# Reshaping a minibinder's interface with a Rhodococcus DUF86 protein

The target is a DUF86 domain-containing protein from an unclassified Rhodococcus, possibly one domain of it: MSGDDRDMAHDAIVRQLEAIAEAANRLDPETKAKTPEIEWHKISGFRNLAIHEYFRVNQSIVEGIVINYLPQLRKAIERILDRQTDV

The starting design is a 76-residue minibinder: SFDAAAERALASGRNLSPELRAIIESLRRIRENTPRLFPESPEKASPEERAEIERGIEEHDKAVAKELGLSLEEFQ

Folding the sequences together gives this model.
């Protein structure tokens, strides 16, 4: 894997974290109330770091967010979606 | 699984707010790119790597709380 491929993957992840942060900021309070285990304010806050000092958003911070915040977010979203589907 | 639930919800296109849809799509793209950025089982960080990651998250939280005018406790 070349350094360019790693840089592209990093940039892709950062852009998606920014999208998640913006969406979290606009997400309806009722959905947030259904997911009390999710620290939505921290997710929303990543946008501010990325916007103000993109140099200083380093790979360890990005990796930490991916490892420590996103698995629980996925589980919470899966729970919401399963309640909406008739399987 | 999240992937199965996300695929069904996105394919149906119903009952998803734009915000929830954006979150779902972004989570899928991050998962697609995680092995290329962290090819070694990213969920199994060594104790030293885990400590560094947790320190980085704390620095991130402190910086964001300061930007928002909140104490760390209020932000968390």

The site is mostly helical. The binder's first helix lies by target Ile77, Glu78 and Leu81. Its second follows a largely hydrophobic strip that includes target Ile13, Ile20 and Leu70, and its third crosses target Gly64, Ile61 and Leu49.

All structures and binding outcomes here are computed predictions, not measurements. Each candidate adds substitutions to the running best, which is initially the starting design.

## 1. Asn15→Gln + His60→Met

Binder Asn15, in a loop, only grazes target Gln84, while His60, in the third helix, rests against target Leu49 and Ile61. The prediction classifies this candidate as affinity-neutral, and it is set aside.

Gln15 finds no lasting partner. Met60 trades target Leu49 for Phe46, Ile65 and Tyr69, so reaching more hydrophobic neighbours seems insufficient in itself.

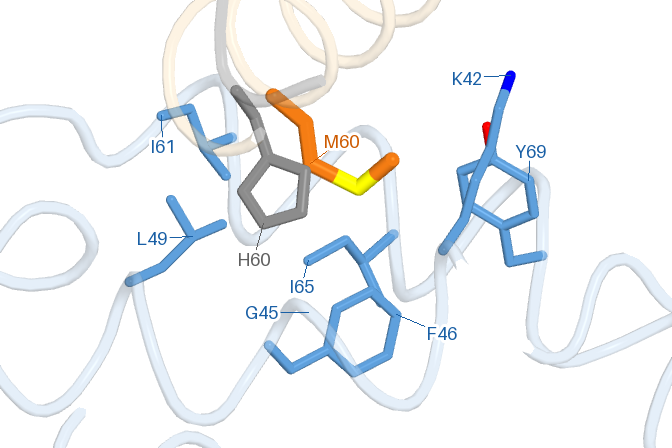
His60→Met near target Phe46, Ile61, Ile65 and Tyr69, with the old side chain gray, the new one orange and target residues blue. Here and below, any dashes link polar atoms that lie close in one sampled model; the discussion ignores those that don't recur across predictions.

## 2. Phe2→Arg + Val64→Pro

In the first helix, Phe2 lies against target Arg74 and Ile77 and makes a backbone hydrogen bond to Glu78. In the third, Val64 touches target Leu49. As modelled, this variant may well bind less tightly than the running best.

Neither new residue holds a contact, and binder Ser1, Ala5 and Arg8 lose theirs. Arginine may be repelled by target Arg74, and proline may disrupt its helix, but their effects cannot be separated.

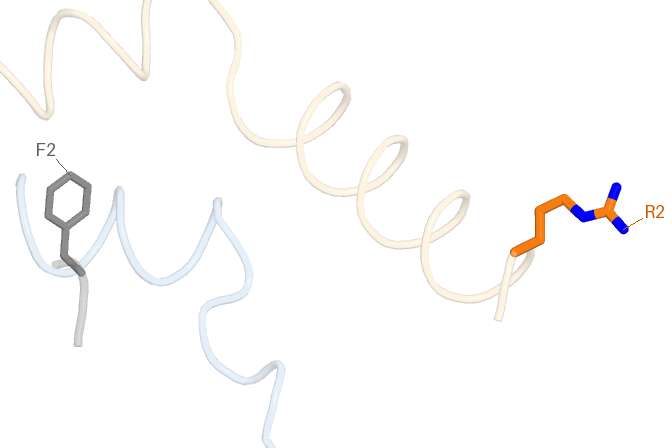
Phe2→Arg, with the old binder laid onto the new pose and no target residue near enough to draw.

## 3. Arg36→Met

Arg36, late in the second helix, touches target Met1. The variant is predicted to bind about as tightly as the running best.

Met36 touches the same residue, suggesting that this contact needs no positive charge.

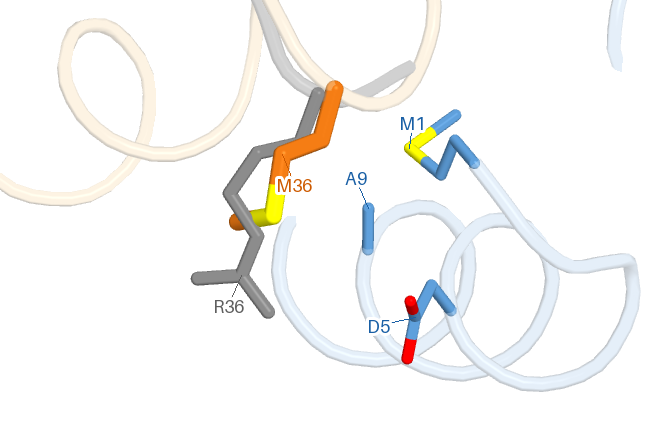
Arg36→Met beside target Met1, Asp5 and Ala9.

## 4. Phe2→Leu

This substitution replaces the aromatic ring lying against target Arg74 and Ile77. Its computed classification is affinity-neutral, so the starting design remains the running best.

Leu2 keeps both neighbours and touches target Glu78, though without the hydrogen bond. Binder Arg14 and Leu16 pick up target Leu81 as binder Ile24 releases it. A smaller hydrophobic side chain apparently serves here.

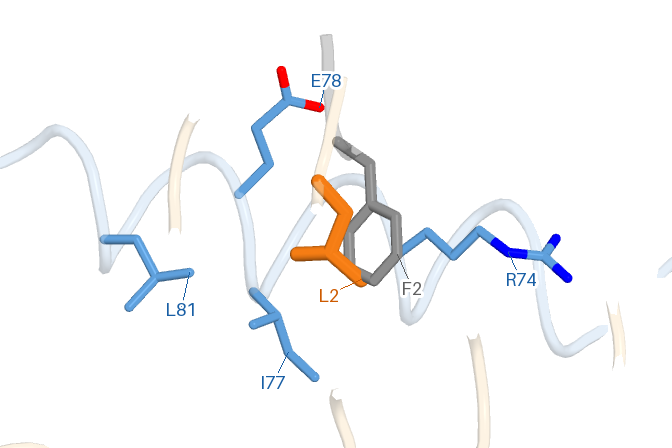
Phe2→Leu among target Arg74, Ile77, Glu78 and Leu81.

## 5. Glu49→Arg + His60→Tyr

Both positions lie in the third helix, where Glu49 has no stable partner and His60 meets target Leu49 and Ile61. By prediction, this variant may well bind more tightly than the running best, and both substitutions are carried forward.

Arg49 forms a salt bridge with target Glu63. Tyr60 keeps histidine's neighbours, adds target Lys42, Gly45, Phe46, Ile65 and Tyr69, and hydrogen-bonds to the backbone of Lys42 and Phe46. Its hydroxyl-tipped ring plausibly fills the pocket while making polar links that methionine did not. Either substitution, or both, could account for the gain.

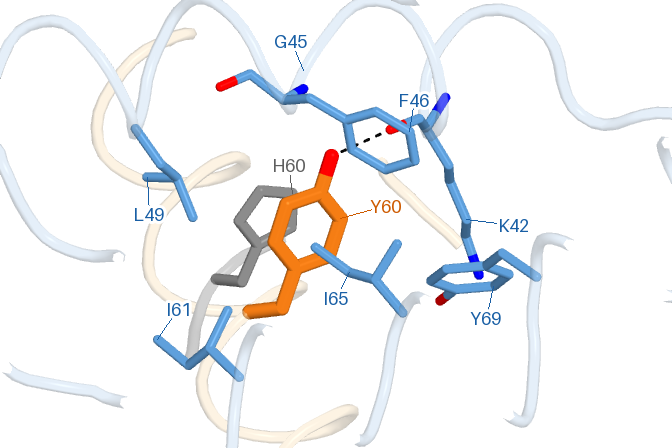
His60→Tyr among target Lys42, Phe46, Leu49, Ile61, Ile65 and Tyr69.

## 6. Ser26→Val + Ile30→Val

In the second helix, Ser26 hydrogen-bonds to target Gln16 and touches Ile20, while Ile30 nestles among target Ile13, Gln16, Leu17, Val66 and Leu70. This candidate is expected to bind about as tightly as the running best and is not kept.

Val26 gains target Ala19, whereas Val30 loses target Ile13 and Leu17. Target Gln16 now hydrogen-bonds to binder Asn33 and the Val30 backbone, so gains and losses may cancel.

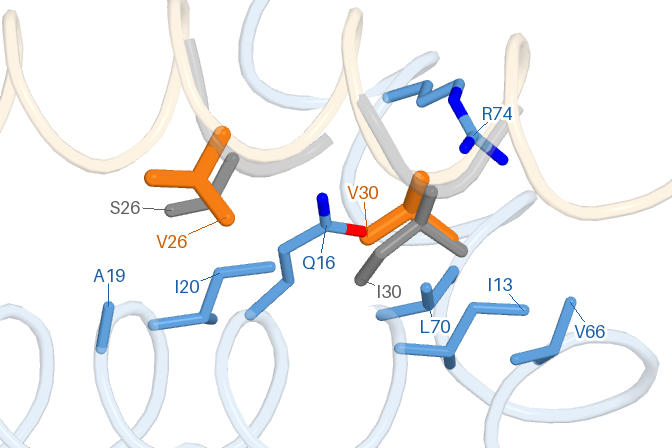
Ser26→Val + Ile30→Val near target Gln16, Ala19, Ile20, Val66 and Leu70.

## 7. Arg31→Glu

Arg31, in the second helix, lies against target Arg74 despite their shared positive charge. The charge reversal is predicted to be affinity-neutral and is left behind.

Glu31 makes a salt bridge with target Arg74, but the backbone hydrogen bond from binder Leu27 to that arginine disappears. One interaction may simply replace another.

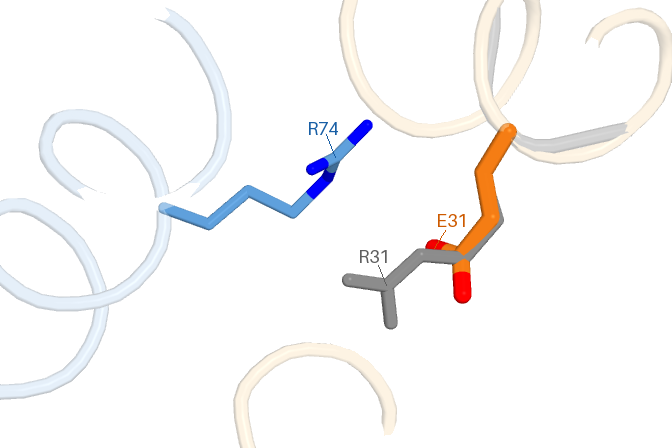
Arg31→Glu beside target Arg74.

## 8. Phe75→Glu

In the running best, Phe75 of the binder's tail leans on target His41 and Lys42, with a backbone hydrogen bond to His41. Taken alone, this substitution may well weaken binding, according to the prediction.

Glu75 makes no lasting contact, and binder Phe38 and Glu67 also lose interactions. Although target Lys42 offers an opposite charge, this patch seems better suited to a broad nonpolar ring.

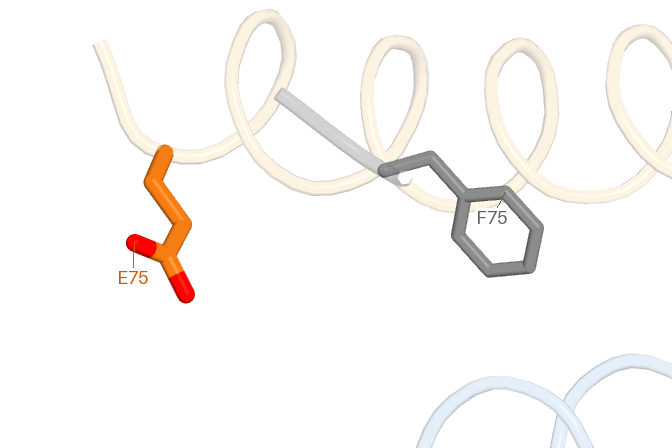
Phe75→Glu, with the old binder overlaid on the new pose and no target residue close enough to show.

## 9. Arg14→Tyr + Leu37→Ile

Loop residue Arg14 has no regular partner, while Leu37, in the second helix, touches target Arg6, His10 and Ile13. The modelled variant binds about as tightly as the running best.

Tyr14 also stays unengaged. Ile37 exchanges target Arg6 for Ala9, and binder Phe38 slips from target Gln59 and Val62. This region appears to tolerate some hydrophobic repacking.

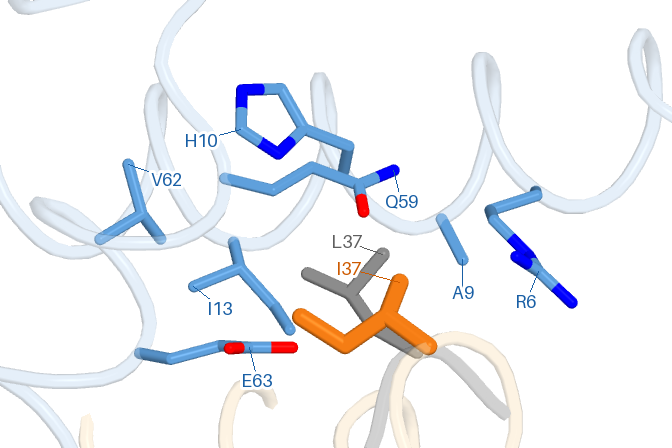
Leu37→Ile near target Arg6, Ala9, His10 and Ile13.

## 10. Ser1→Glu + Phe38→Lys

Ser1 hydrogen-bonds through its backbone to target Glu78. Phe38, in the loop after the second helix, covers target Gln59, Val62, Glu63 and Val66. The computed classification is affinity-reducing.

Glu1 retains the backbone bond, but Lys38 holds no contact, and nearby binder Ile30 loses target Val66. Removing the ring from the target's valines is the likelier cause, though neither substitution is tested alone.

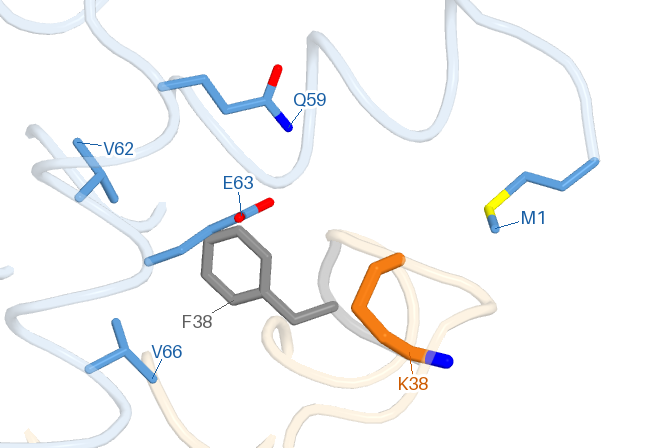
Phe38→Lys with target Gln59, Val62, Glu63 and Val66.

## 11. Glu59→Lys

Glu59, in the third helix, rests on target Ile61. On its own, this substitution may well leave predicted binding level with the running best.

Lys59 preserves that contact and adds a hydrogen bond to target Asn58. Such a bond may yield little because water competes for both partners.

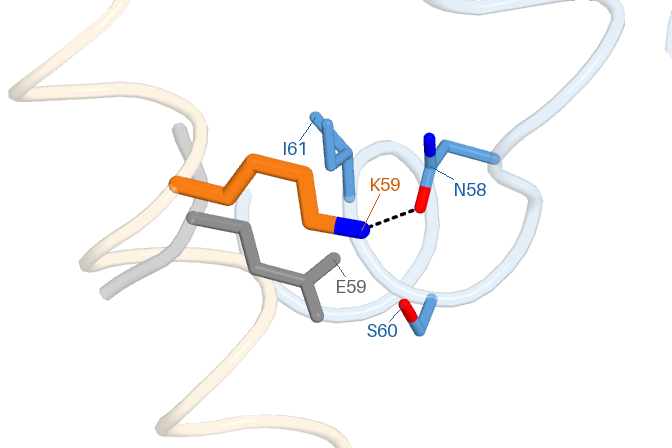
Glu59→Lys beside target Asn58, Ser60 and Ile61.

## 12. Asn33→Met

Asn33, in the second helix, meets target Ala9 and Ile13. The variant is computed to bind about as tightly as the running best.

Met33 keeps both and reaches target Ala12. Its nonpolar chain suits these neighbours, but the extra alanine may offer too little surface to matter.

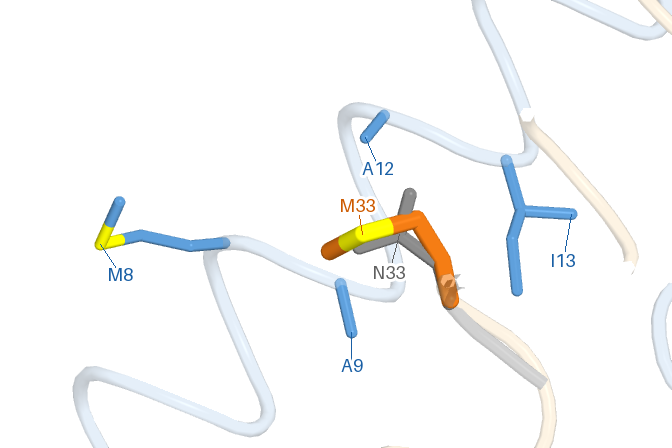
Asn33→Met near target Ala9, Ala12 and Ile13.

## 13. Ser26→Pro

Ser26 contacts target Gln16 and Ile20, hydrogen-bonding to the former. The prediction classes this candidate as affinity-neutral.

Like valine before it, Pro26 adds target Ala19, while the backbone of binder Ile30 takes over the bond to target Gln16. Serine's hydroxyl therefore looks dispensable. Proline usually strains a helix, but no net cost shows here.

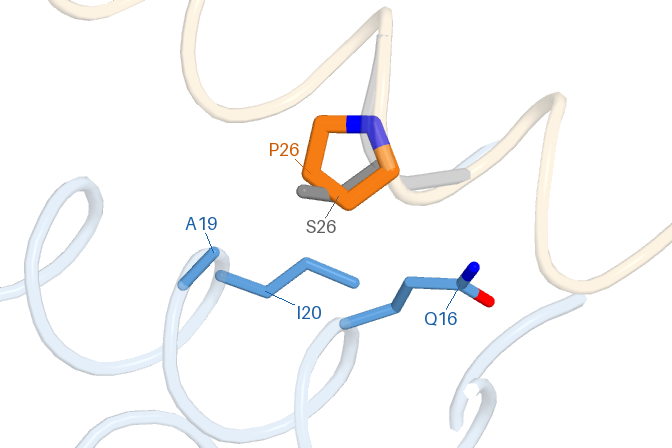
Ser26→Pro beside target Gln16, Ala19 and Ile20.

## 14. Ala22→His + Arg36→His

In the second helix of the running best, Ala22 brushes target Ala23 and Arg36 forms a salt bridge with target Asp5. As modelled, this variant may well bind just as tightly, leaving the running best unchanged.

His22 remains marginal, and His36 touches target Met1 instead of pairing with Asp5. That salt bridge probably contributes little.

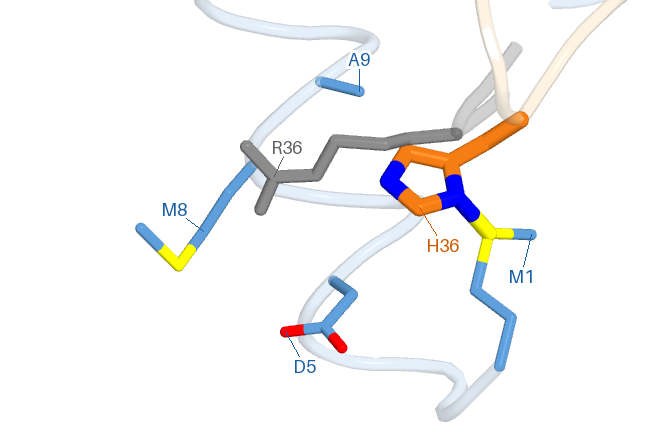
Arg36→His near target Met1, Asp5, Met8 and Ala9.

## 15. Ile57→Ala

Ile57, in the third helix, faces target Gly64 and Asn68. The variant is predicted to bind more tightly than the running best, and Ala57 is carried forward.

Alanine keeps both contacts, and binder Ile53 gains a backbone hydrogen bond to target Asn68. A small side chain opposite the target's glycine may let the helices settle closer together.

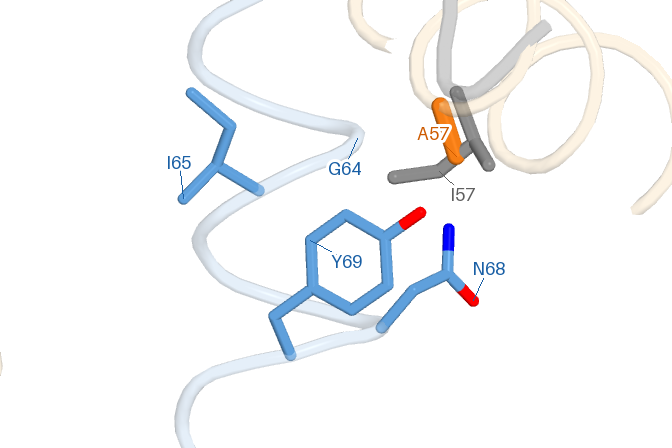
Ile57→Ala with target Gly64, Ile65, Asn68 and Tyr69.

## 16. Ile30→Phe

Ile30 sits among target Ile13, Gln16, Leu17, Val66 and Leu70. The predicted classification is affinity-reducing.

Phe30 touches the same residues, but binder Ser26 loses its hold on target Gln16, and binder Leu27 loses its backbone bond to target Arg74. Since the smaller valine is tolerated in candidate 6, the ring may be too bulky, levering its neighbours away.

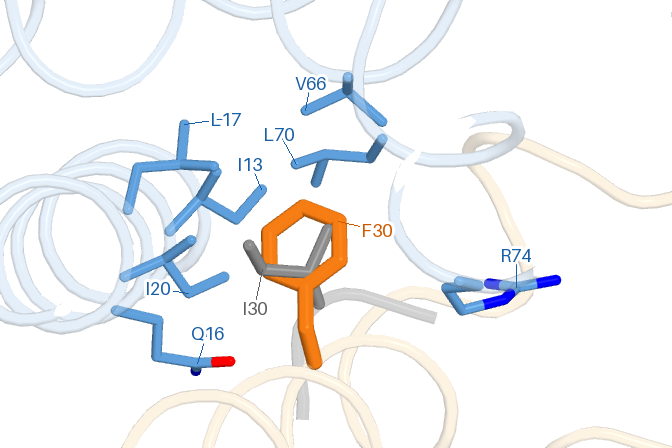
Ile30→Phe among target Ile13, Gln16, Leu17, Val66 and Leu70.

## 17. Arg31→Glu

This substitution returns, now alongside Ala57, with Arg31 still against target Arg74. The variant may well match the running best in predicted affinity, and it is not adopted.

Glu31 only skims target Arg74 this time, and binder Leu27 again loses its backbone bond. Removing the like-charge pairing seems to bring no net benefit in either background.

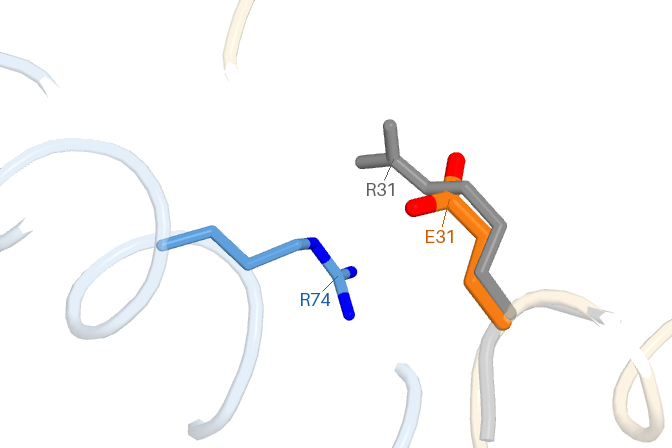
Arg31→Glu next to target Arg74.

## What this target wants from a binder

The overall best is candidate 15, carrying Glu49→Arg + Ile57→Ala + His60→Tyr: SFDAAAERALASGRNLSPELRAIIESLRRIRENTPRLFPESPEKASPERRAEIERGAEEYDKAVAKELGLSLEEFQ

It is predicted to bind more tightly than the starting design, and its interface is modelled with confidence.

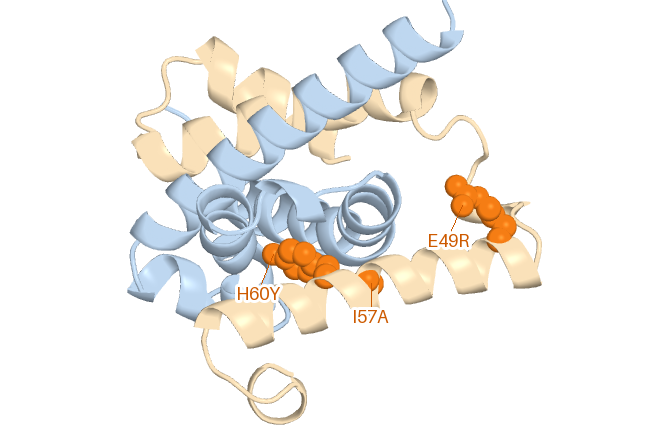
The whole final complex, with the target pale blue, the binder pale orange and the side chains that differ from the start as orange spheres.

The predictions favor a broad hydrophobic footing. Binder Ile23, Leu27, Ile30 and Leu37 line the target's helices, with a medium aliphatic side chain suiting position 30. Position 2 accepts phenylalanine or leucine, and the rings of binder Phe38 and Phe75 appear worth preserving.

In the third helix, they favor a small residue at 57, opposite target Gly64. They also favor, as a pair, arginine at 49 beside target Glu63 and tyrosine at 60 in the pocket around target Phe46 and Ile65.

They disfavor aromatic bulk at binder position 30 and glutamate at 75. Charges at 2 and 38 and proline at 64 are also suspect, although each appears only in a double substitution. Changes to the binder's polar residues at 26, 31, 33, 36 and 59 make little predicted difference, even when they add a contact.